The starting design is a 75-residue minibinder built from a helix and a β-sheet. Its third strand lies along an exposed strand of the target, 3-oxoacyl-ACP synthase from Bacteroidota, while its helix rests against a neighbouring target helix.

Starting design: GEELLYRSRRQAVVEIPIDPSEVSEADADDAEKLSSVAHKYARIAERELGDGFRLEDFQFDFGRETKLQLFLRRQ

Target: MVEETYIEKVCIVRANSIVVDTVPRFSSDDSLFAEFSKQAFRQINPEYPKFFKMDSLSKLAVLAAEYLLEGQPIDDLALVLANRSGSLDTDVRHQESIQNEQEYYPSPATFVYTLANICAGEISIRHGLQTENAFFIAEDYPINTARSYTEYLLKSGKAKRVLCGWVEFFEEKYDAVLYIVSPKGTNKHSAENIKKLFE

Folding the sequences together gives this model.
């Protein structure tokens, strides 16, 4: 029976840098996200060429997850992610792709709702995850909702570990704060400790 | 009602406007309730879509109206 849960590891991707548990892992100078993410992904080198064809939000999510999950067990890993619904850059390109390929139903406006699923799905595919994922749309990271759902997954036995966090990409502004929660650790999985990750 | 937002050979997205008496923003921190509601509608959607579609992910949006989106993949 899982009684206590902890934040085990944190990866933050923003401002041309990747930091894992306060340790800088990668940075570049004045790069646009496409170049930054390409260089960072090649450095950790998981030999996964599909990455380079992903949309920007998916690249951000997969990149952050790659650095976070390095050296981590992934069996029974679930995802609890959140995003602000304003990822219009990705939505516009996705709608154009669907229209050009004529593989769509219904109108293009409805794809706004699928972009969050795409980035979570890309993490799951990259790592072979088979657990269900939960995604939440909010103006800011919904700390209490994400905490409550993560606790539910762990205490119910539906997951052994949960990758949680926030991914946002809009017009070359991006921010990913991802963390792993499990029954082992010292940093309690409290709303206060989650909030500190975003400060 | 339920609305089919997207369908391809391998993916489908279904949106459900949720009655406030069933789930509202006040329930956002009740994970067991959110999970139960999402899976209830997922079973309905899986049955209606057929063809081996299974729930992959779900998404709650607690905006002006609570909406549940189900993301299903054919296996």
């Amino acid at each position: 029976m899982v009684e206590e849960t902890y934040i085990e590891k944190v990866c933050i991707v923003r401002a041309n840098s990747i930091v894992v548990d306060t340790v800088p892992r990668f940075s570049s100078d004045d790069s646009l996200f496409a170049e930054f993410s390409k260089q960072a992904f090649r450095q950790i080198n998981p030999e996964y060429p599909k990455f380079f064809k992903m949309d920007s939000l998916s690249k951000l999510a997969v990149l952050a997850a790659e650095y976070l999950l390095e050296g981590q067990p992934i069996d029974d890993l679930a995802l609890v992610l959140a995003n602000r619904s304003g990822s219009l850059d990705t939505d516009v390109r996705h709608q154009e792709s669907i229209q050009n390929e004529q593989e769509y139903y219904p109108s293009p406006a409805t794809f706004v709702y699928t972009l969050a699923n795409i980035c979570a799905g890309e993490i799951s595919i990259r790592h072979g995850l088979q657990t269900e994922n939960a995604f939440f749309i909010a103006e800011d990271y919904p700390i209490n909702t994400a905490r409550s759902y993560t606790e539910y997954l762990l205490k119910s036995g539906k997951a052994k570990r949960v990758l949680c966090g926030w991914v946002e990409f809009f017009e070359e502004k991006y921010d990913a704060v991802l963390y792993i929660v499990s029954p082992k650790g010292t940093n309690k999985h409290s709303a206060e400790n989650i909030k500190k990750l975003f400060e | 009602g339920e609305e089919l937002l997207y369908r391809s050979r391998r993916q489908a997205v279904v949106e459900i406007p949720i009655d406030p008496s069933e789930v509202s923003e006040a329930d956002a921190d009740d994970a067991e309730k959110l999970s139960s509601v999402a899976h209830k509608y997922a079973r309905i959607a899986e049955r209606e879509l057929g063809d081996g579609f299974r729930l992959e992910d779900f998404q709650f949006d607690f905006g002006r109206e609570t909406k549940l989106q189900l993301f299903l993949r054919r296996q």

Residues cited with numbers up to 75 are the binder's, and higher numbers are the target's. Binder F58 and F60 pair through their backbones with target N133, F135 and I137. Binder A31, E32 and S35 meet target Y152, and the loop before them reaches T145. All structures and effects on binding described here are computed from models, not measured.

With the starting design as the current lead, what does F58L do in the third strand?

Prediction: It is strongly deleterious. The F58 ring lies against target A134 and Y149, and with leucine the complex has no reliable placement. Leucine could offer the same backbone hydrogen bonds, so the missing ring is the likely cause.

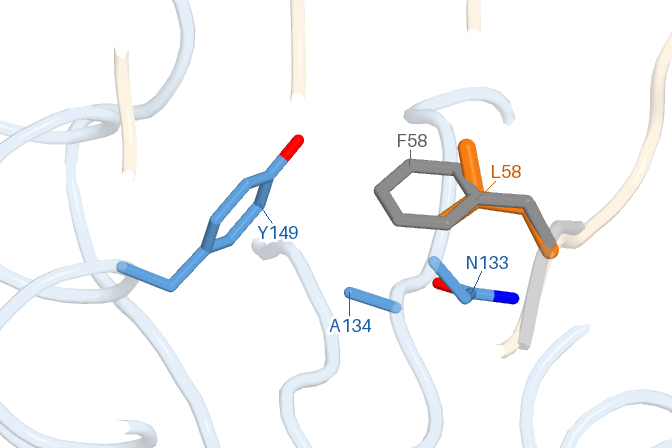
F58L overlaid on the earlier pose near target N133, A134 and Y149, with the old side chain gray, the new one orange and target residues blue. Dashes in these pictures mark polar contacts in a single prediction; some don't hold up in repeat predictions, and the text doesn't count them.

How does E32Q fare in the helix?

Prediction: It comes out behind. E32 leans on target Y152, whereas the glutamine variant cannot be docked with confidence. The shapes are similar, so charge may matter, though the contacts do not show how.

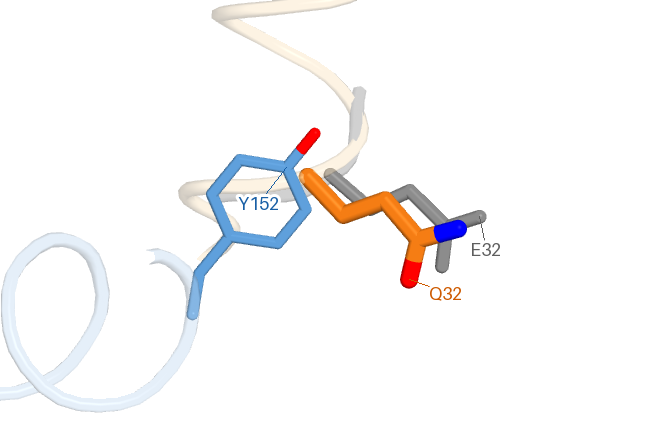
E32Q overlaid on the earlier pose beside target Y152.

What follows from L55I in the third strand?

Prediction: The replacement is neutral. L55 only grazes target E132, and isoleucine has no lasting contact. The binder shifts and Q69 leaves target Y113, at no apparent cost.

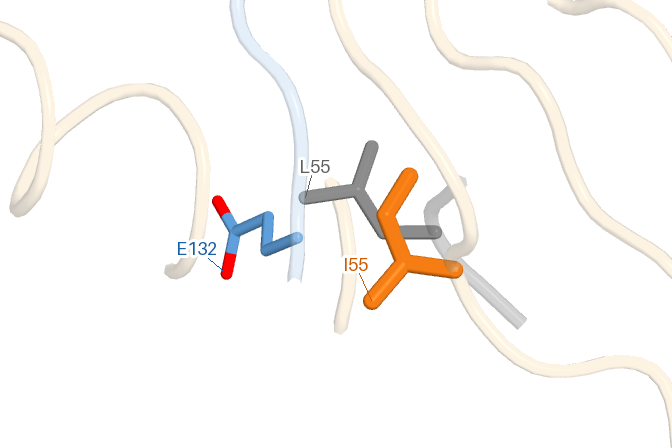
L55I near target E132.

How does the third strand respond to F58S?

Prediction: This variant falls far behind, with no dependable binding arrangement. Small, polar serine cannot cover target A134 and Y149 as phenylalanine does. Together with leucine, it suggests a need for a large aromatic side chain.

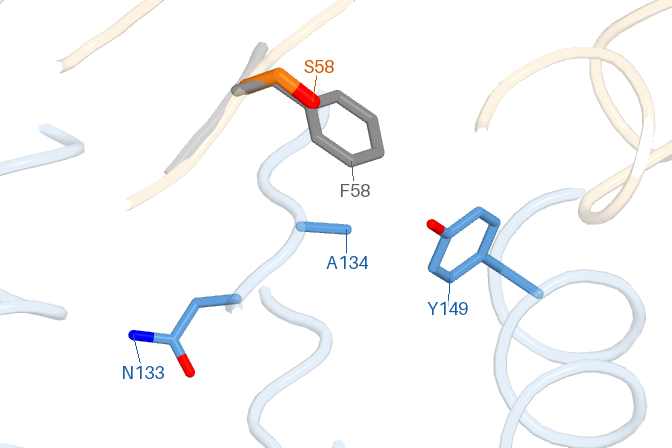
F58S overlaid on the earlier pose near target N133, A134 and Y149.

What happens one residue along, with Q59Y?

Prediction: The effect is strongly deleterious. Q59 lies across target F135 and I137, and tyrosine leaves the docking uncertain. A broad, rigid ring may not fit where a slender chain does.

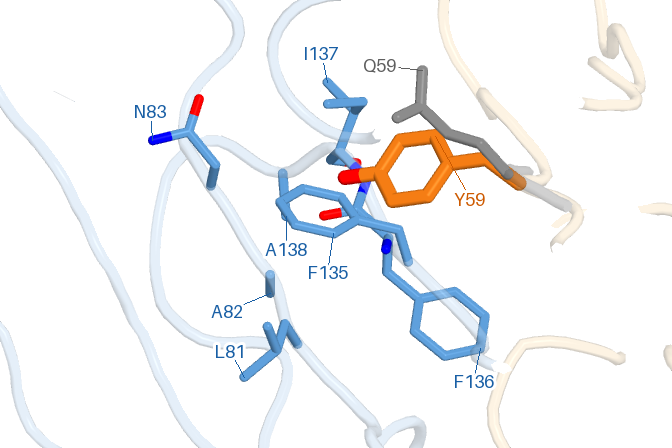
Q59Y overlaid on the earlier pose, with target residues including F135, F136 and I137.

Where does L5F, in the first strand, leave the design?

Prediction: It ends up far behind. L5 touches target T110, but the phenylalanine variant finds no convincing position on the target. The extra bulk may crowd this edge.

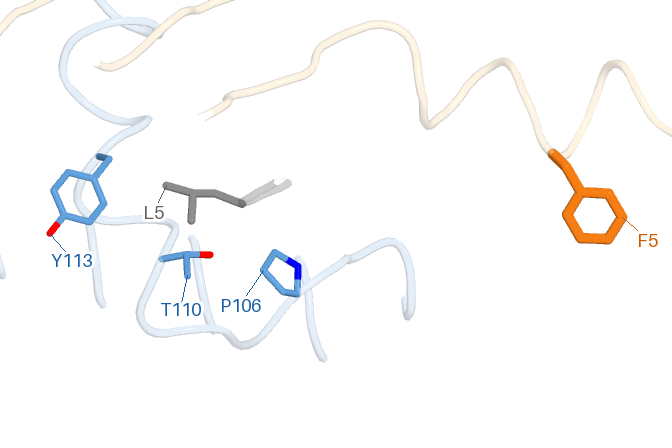
L5F overlaid on the earlier pose near target P106, T110 and Y113.

What is the effect of A31D in the helix?

Prediction: It is strongly deleterious. The alanine methyl nestles among target S148, Y149 and Y152, and aspartate yields no trustworthy complex. A larger, charged group would probably be cramped and poorly hydrated there.

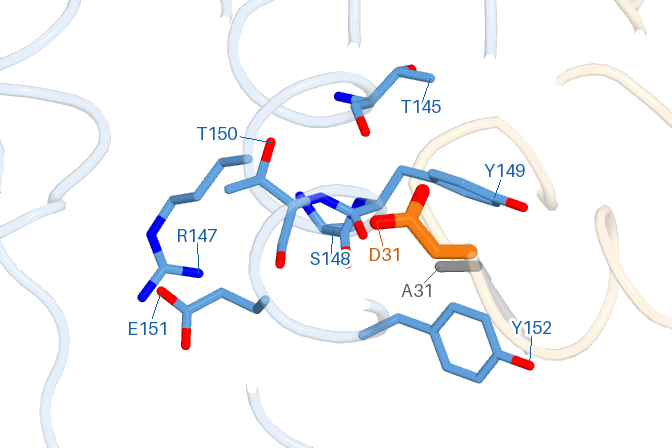
A31D overlaid on the earlier pose, with target residues including S148, Y149 and Y152.

How does F71L compare, in the fourth strand?

Prediction: It comes out far ahead. F71 rests on target N117, whereas leucine meets I118, a natural hydrophobic partner. The binder shifts, bringing Q59 against N117, while Q69 leaves Y113 and D57 loses its hydrogen bonds to N133. The smaller side chain may let the sheet settle more comfortably. The F71L variant becomes the current lead.

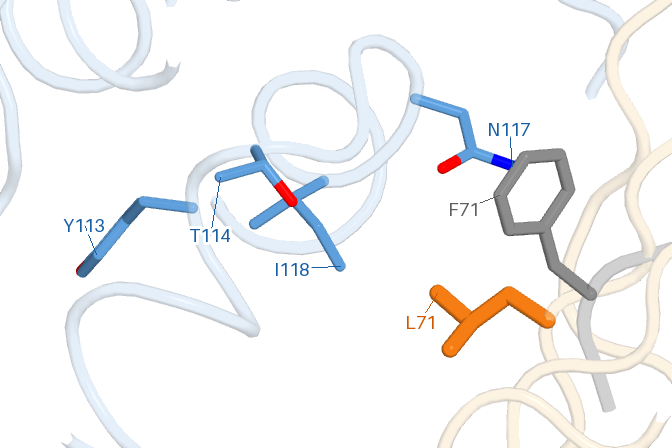
F71L with target Y113, T114, N117 and I118.

What does K67L do in the same strand?

Prediction: It is neutral. Neither lysine nor leucine keeps a steady contact with the target, so the added hydrophobic surface seems to go unused.

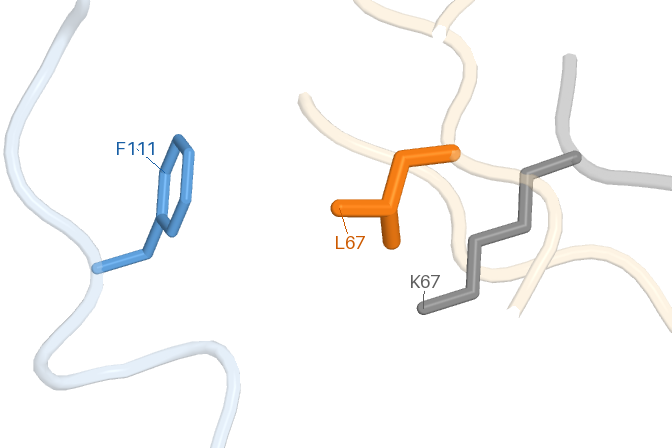
K67L with target F111.

How does L55E fare in the third strand?

Prediction: The variant lands far behind, and its docking is unreliable. L55 has no steady target contact in the current lead, so lost contacts cannot explain this. Since isoleucine was tolerated, the charge may be responsible, by repelling nearby target E132 or unsettling the binder's fold.

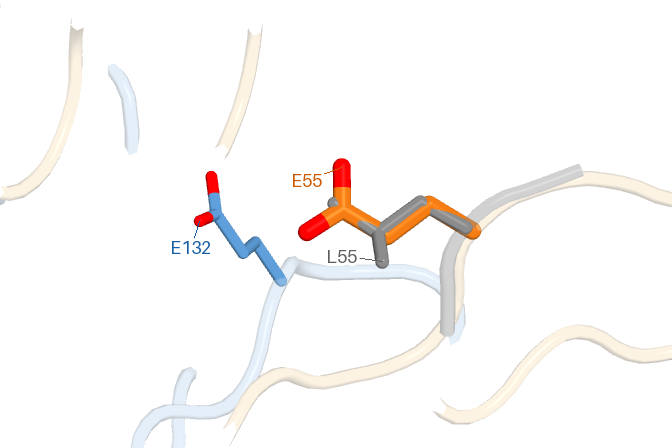
L55E with target E132.

What comes of Q59M, further along that strand?

Prediction: It finishes level with the current lead. Methionine gives up glutamine's hydrogen bond to the target N117 backbone but still lies against N117, F135 and I137. A long, flexible shape appears to matter more than that bond.

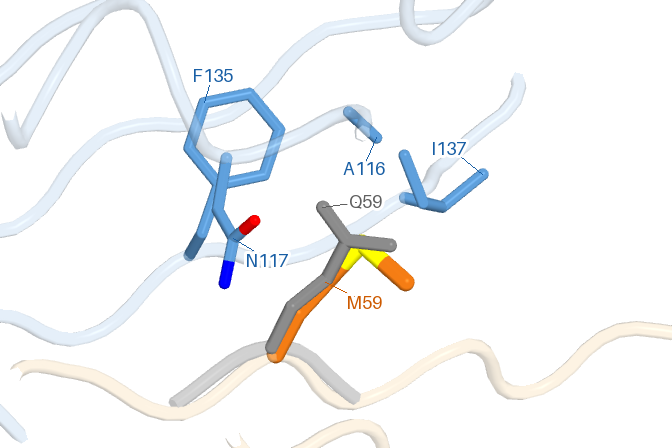
Q59M with target A116, N117, F135 and I137.

What about D57S, also in the third strand?

Prediction: It is strongly beneficial. D57 touches target N117 and N133 and hydrogen-bonds to N117. Serine keeps only the N133 contact, but the backbone of binder E56 now hydrogen-bonds to N133. A small, uncharged residue plausibly lets the strands draw together. The current lead becomes F71L/D57S.

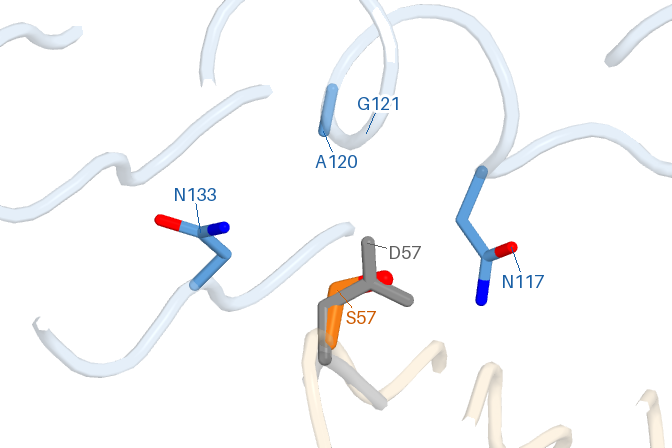
D57S with target N117, A120, G121 and N133.

How does Q59N perform in this new setting?

Prediction: It is strongly deleterious. Asparagine hydrogen-bonds to target N117 and touches F135, but loses glutamine's contact with I137 and its snug fit against N117. One carbon shorter, it seems unable to span the site.

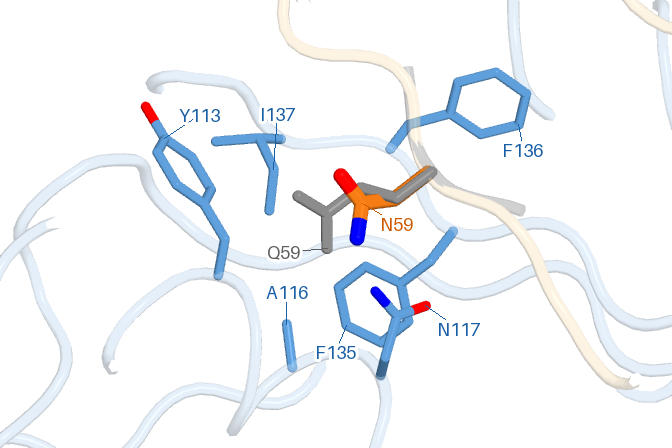
Q59N with target residues including N117, F135 and I137.

What does D29F do in the loop before the helix?

Prediction: It comes out behind. D29 hydrogen-bonds to both the backbone and the side chain of target T145. Phenylalanine lies against N144 and T145 and retains the backbone bond to S148, but this apparently cannot make up for the lost polar bonds.

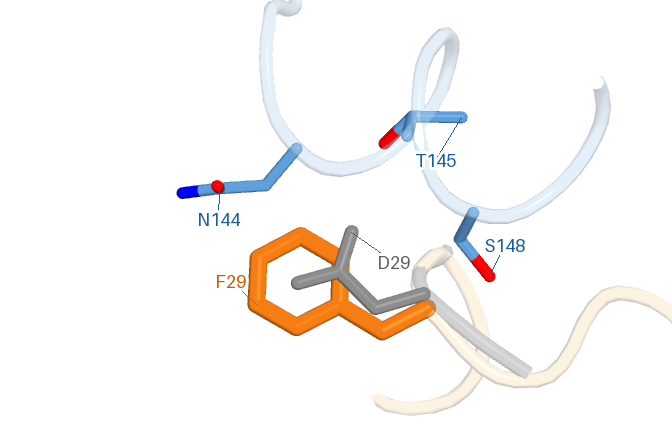
D29F with target N144, T145 and S148.

Back in the third strand, what is the result of Q59I?

Prediction: It is deleterious. Isoleucine keeps the contacts with target N117, F135 and I137 and adds Y113. However, the hydrogen bond to the N117 backbone disappears, as does the one from binder E56 to N133. Methionine did without the former, so isoleucine's branching close to the backbone is the likelier problem.

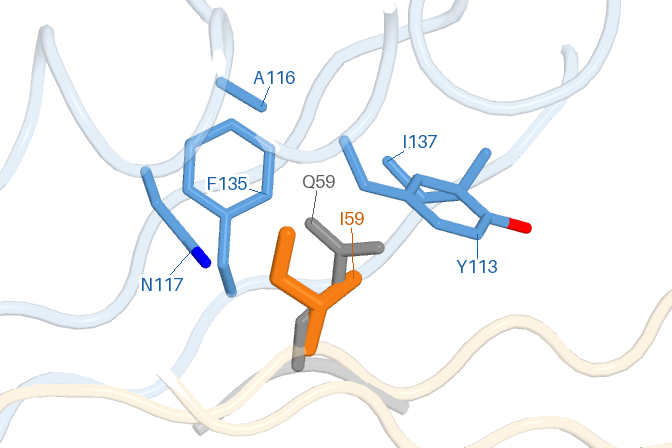
Q59I with target Y113, A116, N117, F135 and I137.

How does F60K fare next door?

Prediction: This variant drops far behind. Lysine preserves the backbone pairing with target F135 and I137 and still touches F136. Binder F58 and F62 also gain contact with F136, and F62 pairs with I137, while A28 loses its bond to T145. The added contacts may be outweighed by the cost of placing a charge against hydrophobic F136.

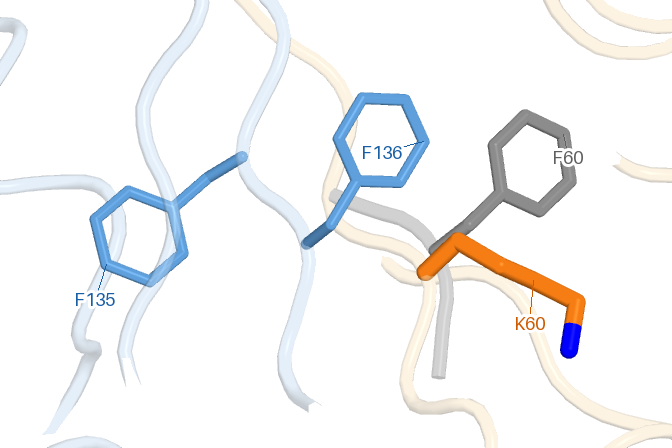
F60K with target F135 and F136.

What changes with Y6V in the first strand?

Prediction: The outcome is neutral. Y6 touches target F111 and V112, while valine reaches only F111. The ring's longer reach appears dispensable.

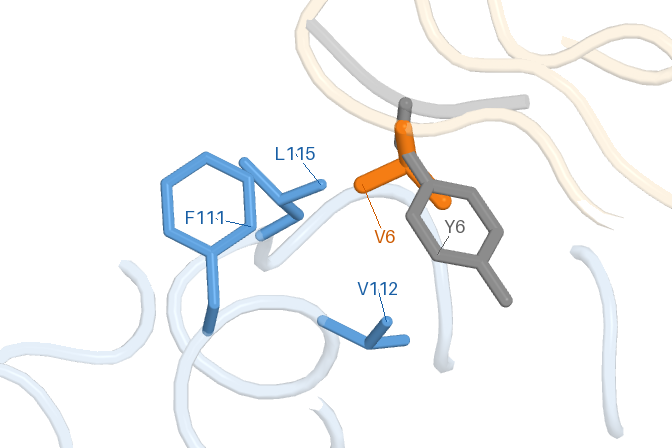
Y6V with target F111, V112 and L115.

What is the effect of F60L in the third strand?

Prediction: It comes out about even. Leucine maintains the backbone pairing with target F135 and I137 and the side-chain contact with F136. Set beside lysine, this suggests that the position needs hydrophobicity but not a ring.

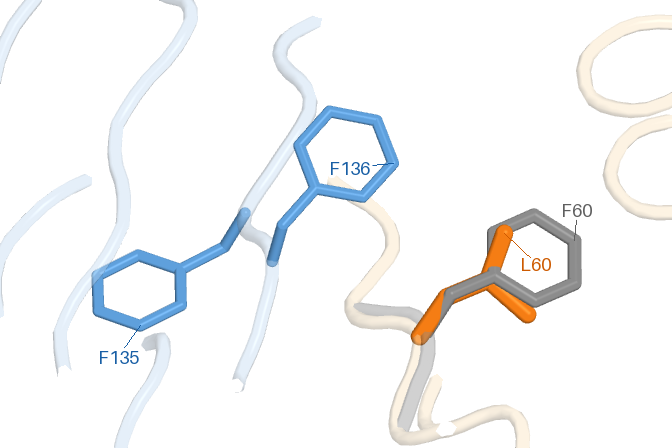
F60L with target F135 and F136.

The best design overall is F71L/D57S, which comes out far ahead of the start in the prediction and has a confidently modelled interface.

Final design: GEELLYRSRRQAVVEIPIDPSEVSEADADDAEKLSSVAHKYARIAERELGDGFRLESFQFDFGRETKLQLLLRRQ

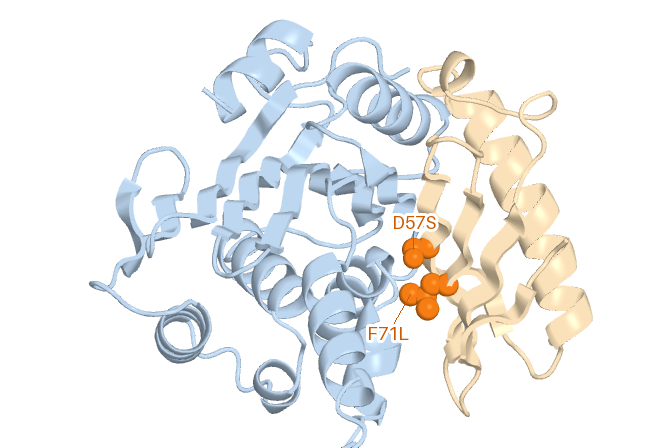
The final complex, with the target pale blue, the binder pale orange and the side chains that differ from the start as orange spheres.

For this target, the predictions favor a binder strand paired along N133 to I137, with side chains matched to each site. Binder position 58 does best with an aromatic ring against target A134 and Y149, while position 60 accepts phenylalanine or leucine against F136. Position 59 suits a long, flexible glutamine or methionine across N117, F135 and I137. Smaller residues are preferred at position 57, with serine beside N133, and at 71, with leucine against I118.

Along the target helix, the predictions favor aspartate at binder position 29 to hydrogen-bond with T145, a small alanine at 31 beside Y149 and Y152, and glutamate at 32 against Y152. They argue against the charges tried at 31, 55 and 60, a bulky ring at 5 or 29, and a short, branched or aromatic side chain at 59. Throughout, fit and chemistry appear to count for more than simply adding contacts.